Student: An aspartate stands out at this site, a negative charge on a helix beside an alanine and an isoleucine. The target is the hydroxymethylpyrimidine phosphate kinase ThiD from Bacillales, possibly just one domain of it, and the binder is an 87-residue minibinder.

The target sequence is MSLKKVLTIAGSDTSGGAGIQADLKTFQELGVYGMTALTTVVTMDPKNHWHHEVFPQPVELVEKQLETILSVGIDAMKTGMLGTVEIIELSARKIDEHKLDRVVIDCNGM

The starting binder is QRRIRRRRRLSVTADDNAGPALALLRLAARMAQEIGEELGDDEKIVSVTVIYRRDDGTIDAVVVARTNKGNVWIFAFTVDADDLRRQ

Here is the predicted structure of the unmutated complex.
Amino acid sequence: MSLKKVLTIAGSDTSGGAGIQADLKTFQELGVYGMTALTTVVTMDPKNHWHHEVFPQPVELVEKQLETILSVGIDAMKTGMLGTVEIIELSARKIDEHKLDRVVIDCNGM
Amino acid sequence: QRRIRRRRRLSVTADDNAGPALALLRLAARMAQEIGEELGDDEKIVSVTVIYRRDDGTIDAVVVARTNKGNVWIFAFTVDADDLRRQ
């Protein structure tokens, strides 16, 4: 039985309710093998009305994660929070370079 | 909730080195901007999702834009990947 491999390019939501955390939970429920390329770390300050702070990763670190995952091969991918235009464009280039054919890109909202 | 569907073949202009995925993202951003300009002052686009499947030189794409009021705009189209990539 061959497991489908799915990539999410997204931020880490330390609350577990969104980001790669929510994506991995969803992948687990759907019975697919999830892999993550981390773009940002998102925190929420409980002492300041749960204000979100976003800490982007360097684009070259995101690229290294993508190259690791894409060398294995994937069956589908999605994006969540990409953080910066630079990371958005990197993601698009990798989709095109690897000729990925099942893609969901969420440009806003997390 | 209101859905608006438009099906058409689109011609997309992009920079010379943009591949299909980047061109689609730029198209989606332009579509979201145009929708946003038509919204009332208290309604904004809060999410844009591009779903695509590439098959043998064509791309079937759906762009879904959602607002803070729960309204949804859906555009579905089919394009030749070479038209997107080479522009």

How do they meet?

Tutor: The binder's first helix lies against the target's Ala92, Ile95 and that aspartate, Asp96. Its first strand pairs with the target backbone from Asp101 to Cys107. All structures and outcomes here are computed predictions, with no binding measurements behind them. Each variant is built on the baseline, the best design so far, and compared with it. Every residue we name above position 80 belongs to the target, and the rest to the binder.

Student: What does valine 50 to leucine do? Val50, on the first strand, shares a backbone hydrogen bond with Ile105.

Tutor: It is predicted to be beneficial, and becomes the baseline. Leu50 keeps the bond and also packs against Ile105, probably because the longer side chain reaches a hydrophobic surface that valine falls short of.

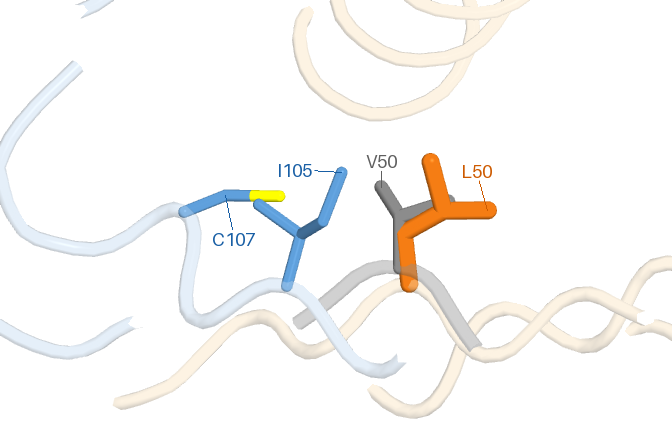
Valine 50 to leucine near Ile105 and Cys107, with the old side chain in gray, the new one in orange and target residues in blue. Each close-up shows one of several predicted models, with close polar atoms joined by dashes; the description keeps to bonds found in a majority of the models.

Student: And alanine 21 to threonine, in the first helix? Ala21 rests on Ala92 and Ile95, and its backbone bonds to Asp96.

Tutor: The modelled interaction gets stronger, so Thr21 is carried forward. It retains those contacts and adds a side-chain hydrogen bond to Asp96. Arg54 also gains a salt bridge to Asp96 and a bond to the Leu100 backbone. Threonine seems suited to this border, offering a hydroxyl to the aspartate and a methyl to its nonpolar neighbours.

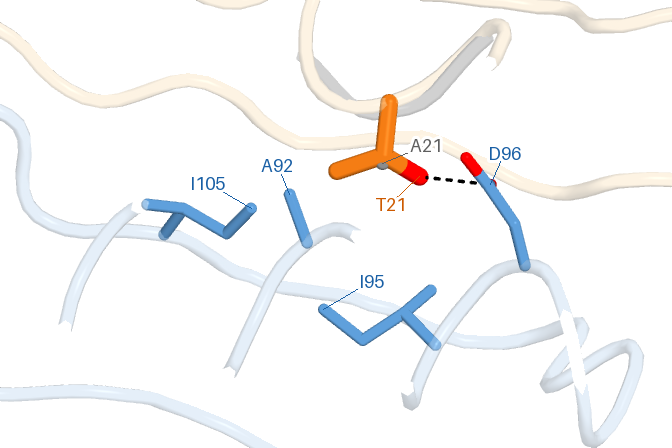
Alanine 21 to threonine, with Ala92, Ile95, Asp96 and Ile105.

Student: Further along that helix, Leu25 touches Ile105 and Met110. What about leucine 25 to lysine?

Tutor: That is predicted to be neutral, and leucine stays. Lys25 keeps Ile105 and trades Met110 for Ile88. Its long hydrocarbon stem may stand in for leucine while the charged tip stays near water.

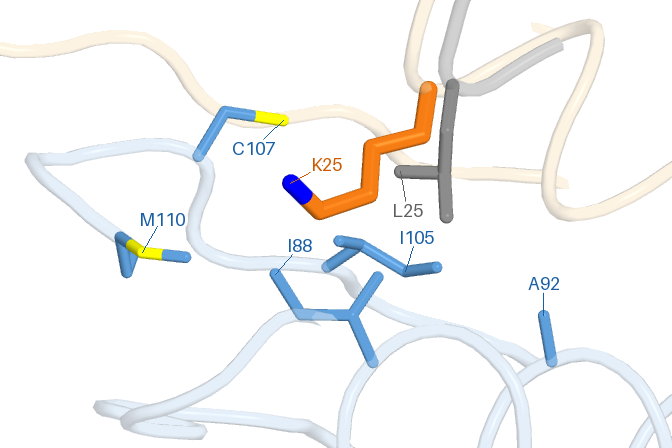
Leucine 25 to lysine, with Ile88, Ala92, Ile105, Cys107 and Met110.

Student: On the first strand, Arg53 lies close to another positive charge, Arg102. How does arginine 53 to histidine fare?

Tutor: The modelled interaction is about the same, so the baseline stands. His53 only grazes Asp101 and Arg102. Either the repulsion costs little, or relieving it is offset by having so little contact.

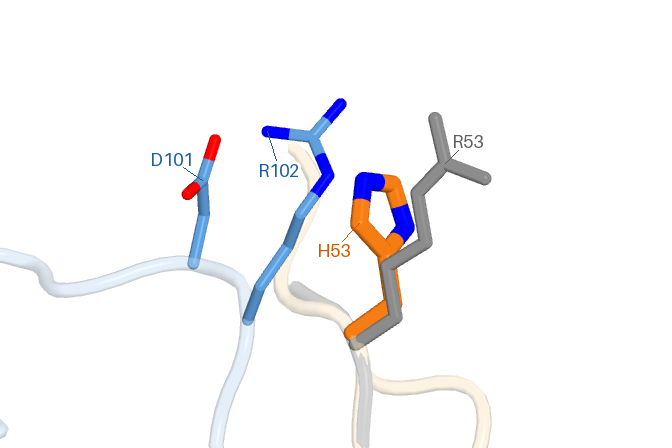
Arginine 53 to histidine, with Asp101 and Arg102.

Student: What about leucine 50 to asparagine? Leu50 has both its backbone bond and its packing with Ile105.

Tutor: It is predicted to be strongly deleterious, and is dropped. Asn50 keeps the bond but loses the packing. Leu25 also loses Met110, and Val48 loses its packing on Cys107 and its bond to Asn108. New links from Arg26 to Glu89 and Thr49 to Asp106 do not compensate. A polar amide probably fits poorly in this hydrophobic patch and unsettles its neighbours.

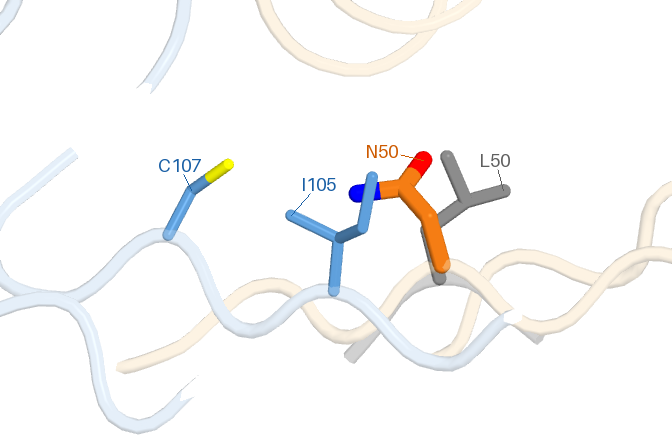
Leucine 50 to asparagine, with Ile105 and Cys107.

Student: And leucine 25 to methionine, where the leucine lies against Ile105 and Met110?

Tutor: The modelled interaction gets stronger, and Met25 joins the baseline. It touches the same residues, while Leu22 picks up packing on Ala92. A flexible, uncharged chain may let the helix settle more snugly, though the contacts alone say little about why.

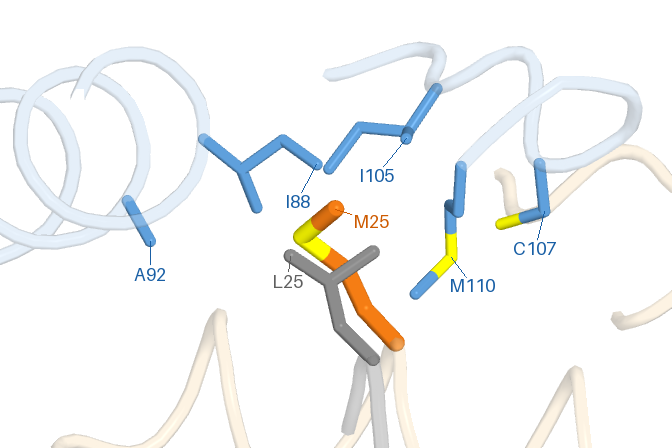
Leucine 25 to methionine, with Ile88, Ala92, Ile105, Cys107 and Met110.

Student: Arg9 is in a loop with no lasting target contact. What happens with arginine 9 to valine?

Tutor: The edit is predicted to be neutral and is not kept. Val9 makes no steady contact either, so the target probably senses little of the lost charge.

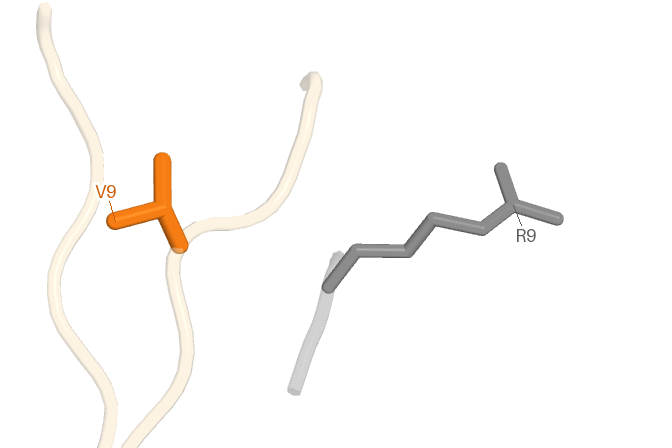
Arginine 9 to valine, with the old binder laid onto the new pose and no target residue close enough to draw.

Student: What about arginine 5 to glycine, isoleucine 45 to valine and arginine 66 to isoleucine together? The first two are in loops, the third is on the second strand, and none holds on to the target.

Tutor: The modelled interaction is essentially unchanged, and the baseline remains. The replacements also stay out of steady contact, which likely explains it.

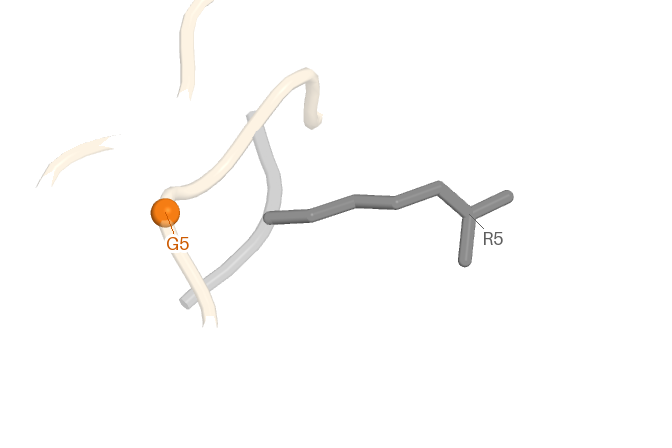
Arginine 5 to glycine, with no target residue close enough to draw.

Student: Val46, on the first strand, just brushes Asn108. Does valine 46 to glutamine change anything?

Tutor: It is predicted to be neutral, so valine stays. An amide could in principle hydrogen-bond with asparagine, but Gln46 makes only the same glancing contact.

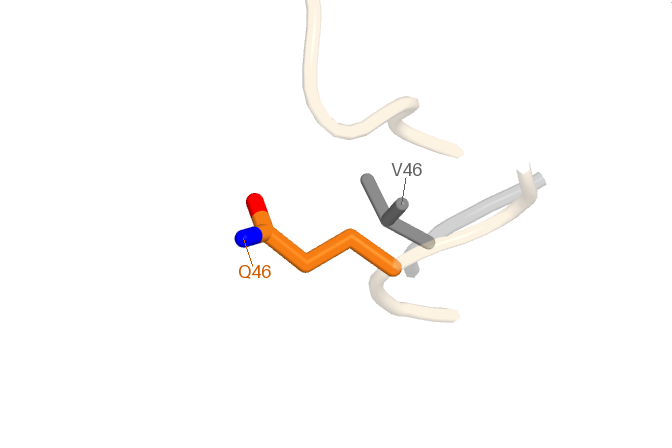
Valine 46 to glutamine, with no target residue close enough to draw.

Student: And arginine 54 to histidine? At the other end of that strand, Arg54 forms a salt bridge with Asp96, lies against Lys99 and Asp101, and bonds to the backbones of Leu100 and Asp101.

Tutor: The modelled interaction gets much weaker, and Arg54 is retained. His54 keeps only the backbone pairing with Asp101. Being shorter and mostly uncharged, histidine presumably cannot bridge the target's helix and loop as arginine does.

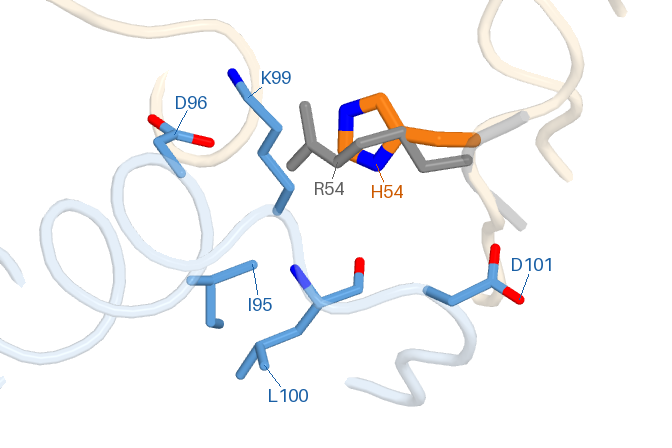
Arginine 54 to histidine, with Ile95, Asp96, Lys99, Leu100 and Asp101.

Student: How about alanine 65 to valine? Ala65 is on the second strand, without any steady target contact.

Tutor: The prediction is neutral, leaving the baseline as it is. Val65 does not engage the target either, and the binder seems to accommodate the extra bulk.

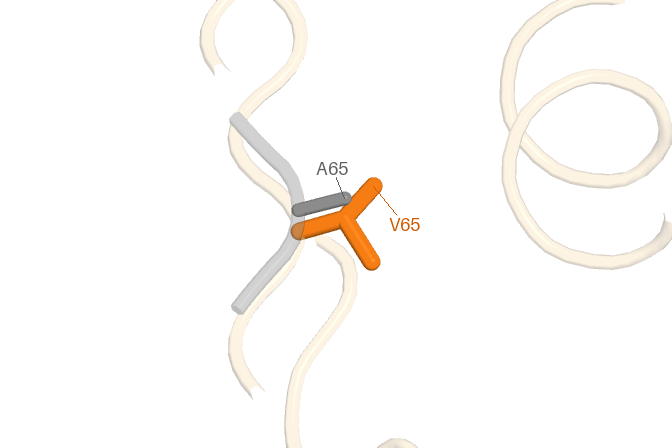
Alanine 65 to valine, with no target residue close enough to draw.

Student: What of arginine 5 to lysine, tyrosine 52 to leucine and valine 62 to threonine together? Tyr52, on the first strand, packs on Val103 and pairs with its backbone. Arg5 and the second strand's Val62 have no stable target partner.

Tutor: The combination is predicted to be beneficial, and all three edits enter the baseline. Leu52 keeps the backbone bond but gives up the packing, Lys5 and Thr62 stay clear of the target, and Arg53 now packs against Arg102. Removing the bulky ring might let the strand settle, but the contacts do not clearly explain the gain, and no single edit can take the credit.

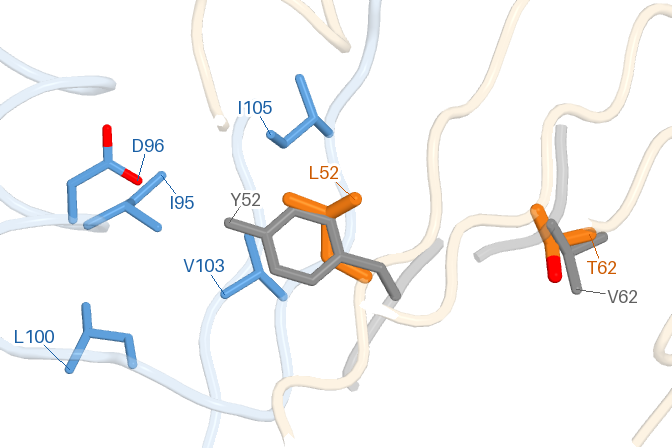
Tyrosine 52 to leucine and valine 62 to threonine, with Ile95, Asp96, Leu100, Val103 and Ile105.

Student: Suppose we combine proline 20 to arginine, leucine 50 to lysine and arginine 54 to leucine. Pro20, in the first helix, rests on Asp96. Leu50 pairs with Ile105 and now packs on both it and Cys107, while Arg54 links Asp96 to the Lys99–Asp101 loop.

Tutor: That is predicted to be strongly deleterious, and is discarded. The binder has no reliable modelled placement, so there are no new contacts to describe. Putting a charge in the hydrophobic patch and removing the salt bridge are both plausible causes, but the edits cannot be separated.

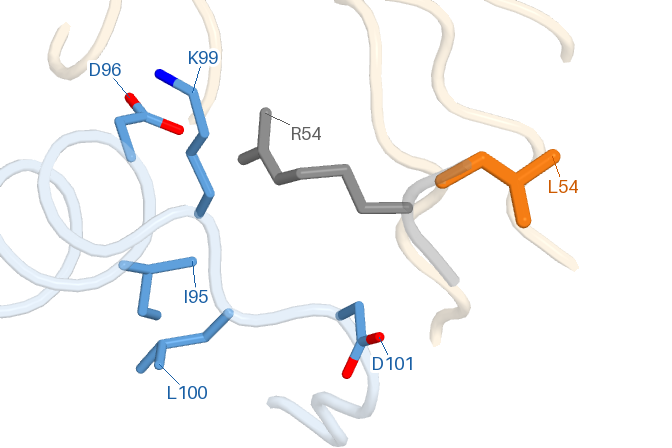
Arginine 54 to leucine, with the variant laid onto the earlier design's pose beside Ile95, Asp96, Lys99, Leu100 and Asp101.

Student: And proline 20 to leucine, leucine 52 to arginine and arginine 54 to isoleucine? Pro20 and Arg54 start with those same contacts, and Leu52 has its backbone bond to Val103.

Tutor: The modelled interaction gets weaker, so the baseline holds. The Leu20 backbone bonds to Asp96, and Arg52 keeps the Val103 pairing while taking over the bond to Leu100. Ile54 still bonds to and packs on Asp101, but the salt bridge is gone. Ala29 also loses its packing on Met110, and Arg53 moves off Arg102. The missing salt bridge is a likely contributor, as with histidine, though it is not isolated here.

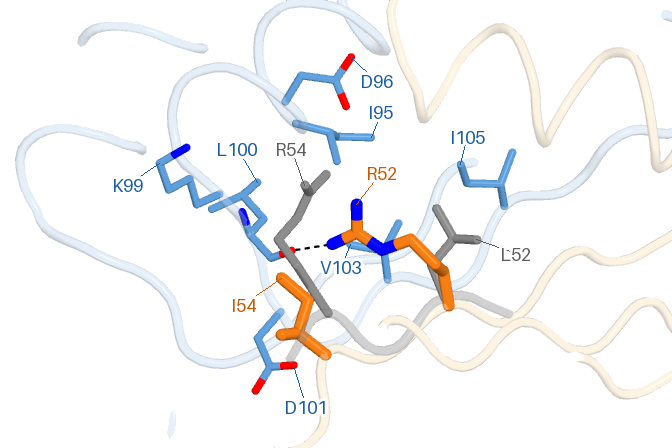
Arginine 54 to isoleucine and leucine 52 to arginine, with Ile95, Asp96, Lys99, Leu100, Asp101, Val103 and Ile105.

Student: Phe75, on the third strand, has no consistent target contact. What does phenylalanine 75 to lysine do?

Tutor: It is predicted to be neutral and is not adopted. Lys75 has no steady partner on the target either. That outcome says little about whether the binder's own fold would stay as stable.

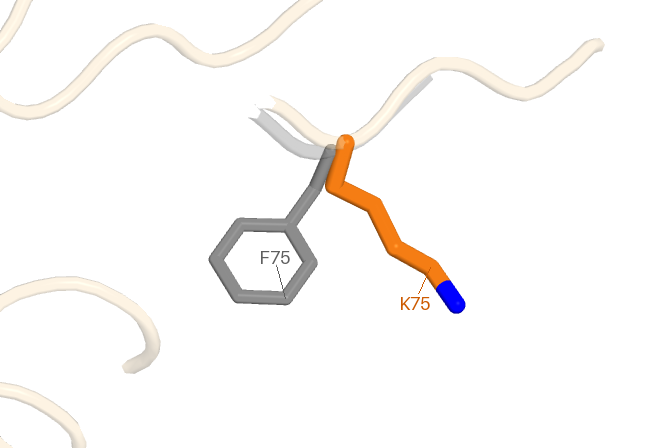
Phenylalanine 75 to lysine, with no target residue close enough to draw.

Student: What about alanine 28 to serine, leucine 50 to glutamine and isoleucine 51 to lysine? Ala28, in the first helix, skims Cys107. Leu50 sits on Ile105 and Cys107, and its strand neighbour Ile51 on Val104.

Tutor: The modelled interaction gets far weaker, and none is kept. Gln50 retains only its backbone bond, Ser28 has no steady contact, and Lys51 still lies on Val104. Met25 loses packing on Cys107, and Ala29 on Met110. Val46 gains a backbone bond to Asn108, and Leu52 packs on Val103 and Ile105, without making up the loss. The echo of asparagine points to polarity at position 50, although the other edits may contribute.

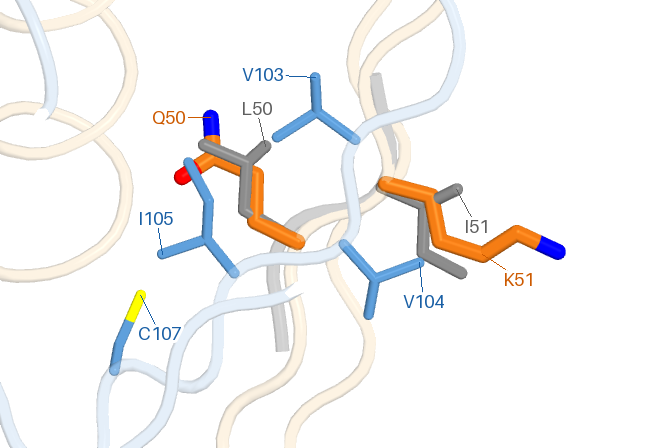
Leucine 50 to glutamine and isoleucine 51 to lysine, with Val103, Val104, Ile105 and Cys107.

Student: And isoleucine 4 to valine, in a loop where Ile4 makes no regular contact with the target?

Tutor: Its predicted effect is neutral, so Ile4 stays. Val4 is equally unengaged, and trimming a methyl group there probably leaves the interface undisturbed.

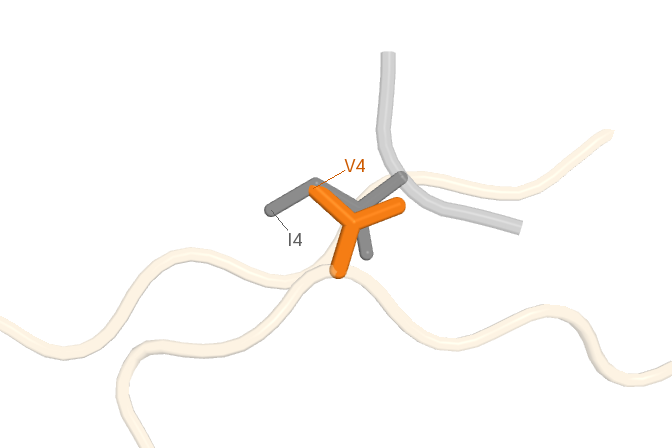
Isoleucine 4 to valine, with no target residue close enough to draw.

Student: Arg53 now packs against Arg102 despite their like charges. How does arginine 53 to lysine fare?

Tutor: The modelled interaction holds about level, and arginine remains. Lys53 leaves Arg102 and only brushes Asp101. Together with the histidine variant, this suggests that the arginine pairing makes little net difference.

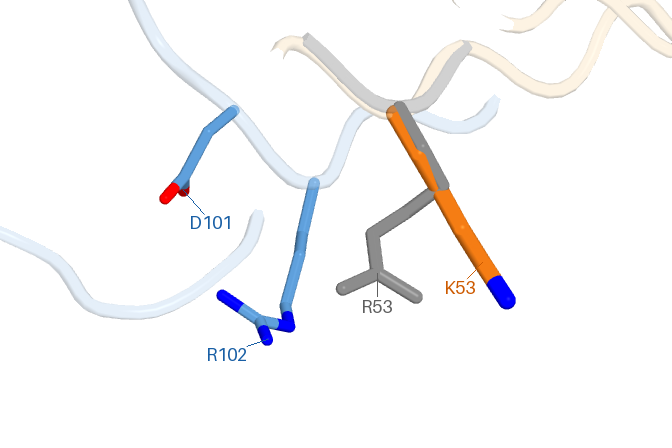
Arginine 53 to lysine, with Asp101 and Arg102.

Student: What about leucine 52 to methionine? Leu52 meets the target through its backbone bond to Val103.

Tutor: It is predicted to be neutral, so Leu52 stays. Met52 makes the same bond and adds no packing. Since the contact runs through the backbone, these similarly sized side chains appear interchangeable.

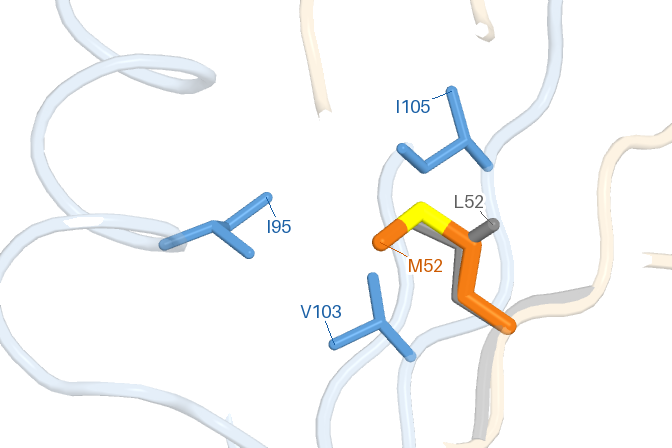
Leucine 52 to methionine, with Ile95, Val103 and Ile105.

Student: Which design is best overall?

Tutor: The one carrying Lys5, Thr21, Met25, Leu50, Leu52 and Thr62. Its modelled interaction is much stronger than the starting binder's, and its interface is predicted with confidence.

Its sequence is QRRIKRRRRLSVTADDNAGPTLALMRLAARMAQEIGEELGDDEKIVSVTLILRRDDGTIDATVVARTNKGNVWIFAFTVDADDLRRQ

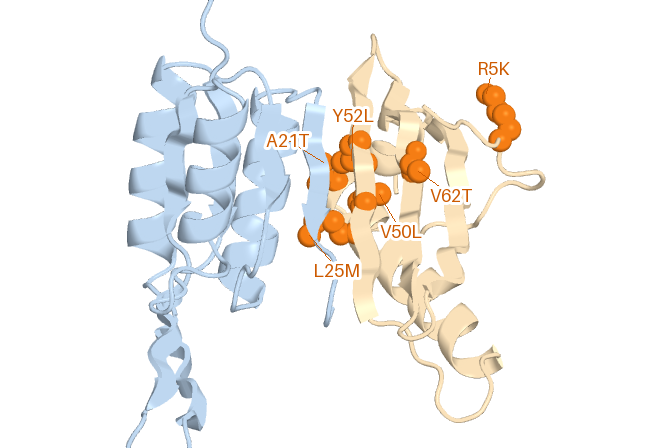
The whole final complex, with the target in pale blue, the binder in pale orange and the side chains that differ from the start as orange spheres.

Student: So what does this target want from a binder?

Tutor: The predictions favor a strand that pairs with the target backbone, through binder positions 48, 50, 52 and 54, with a helix packed alongside. Over Ile105, Cys107 and Met110 they favor hydrophobic side chains, leucine at 50 and methionine at 25. Around Asp96 they favor polar partners: threonine at 21 for a hydrogen bond, and arginine at 54 for a salt bridge and a reach to the Leu100 backbone. In the final model, Ile51 on Val104, Leu22 on Ala92, Ala29 on Met110 and a salt bridge from Arg26 to Glu89 round out the interface, though their separate contributions are untested.

Position 53 accepts arginine, histidine or lysine, position 52 does about as well with methionine as with leucine, and edits confined to residues outside the interface change little. The predictions argue most against a polar or charged side chain at 50 and against giving up the arginine at 54. Backbone pairing can survive such edits while the modelled interaction still gets much weaker.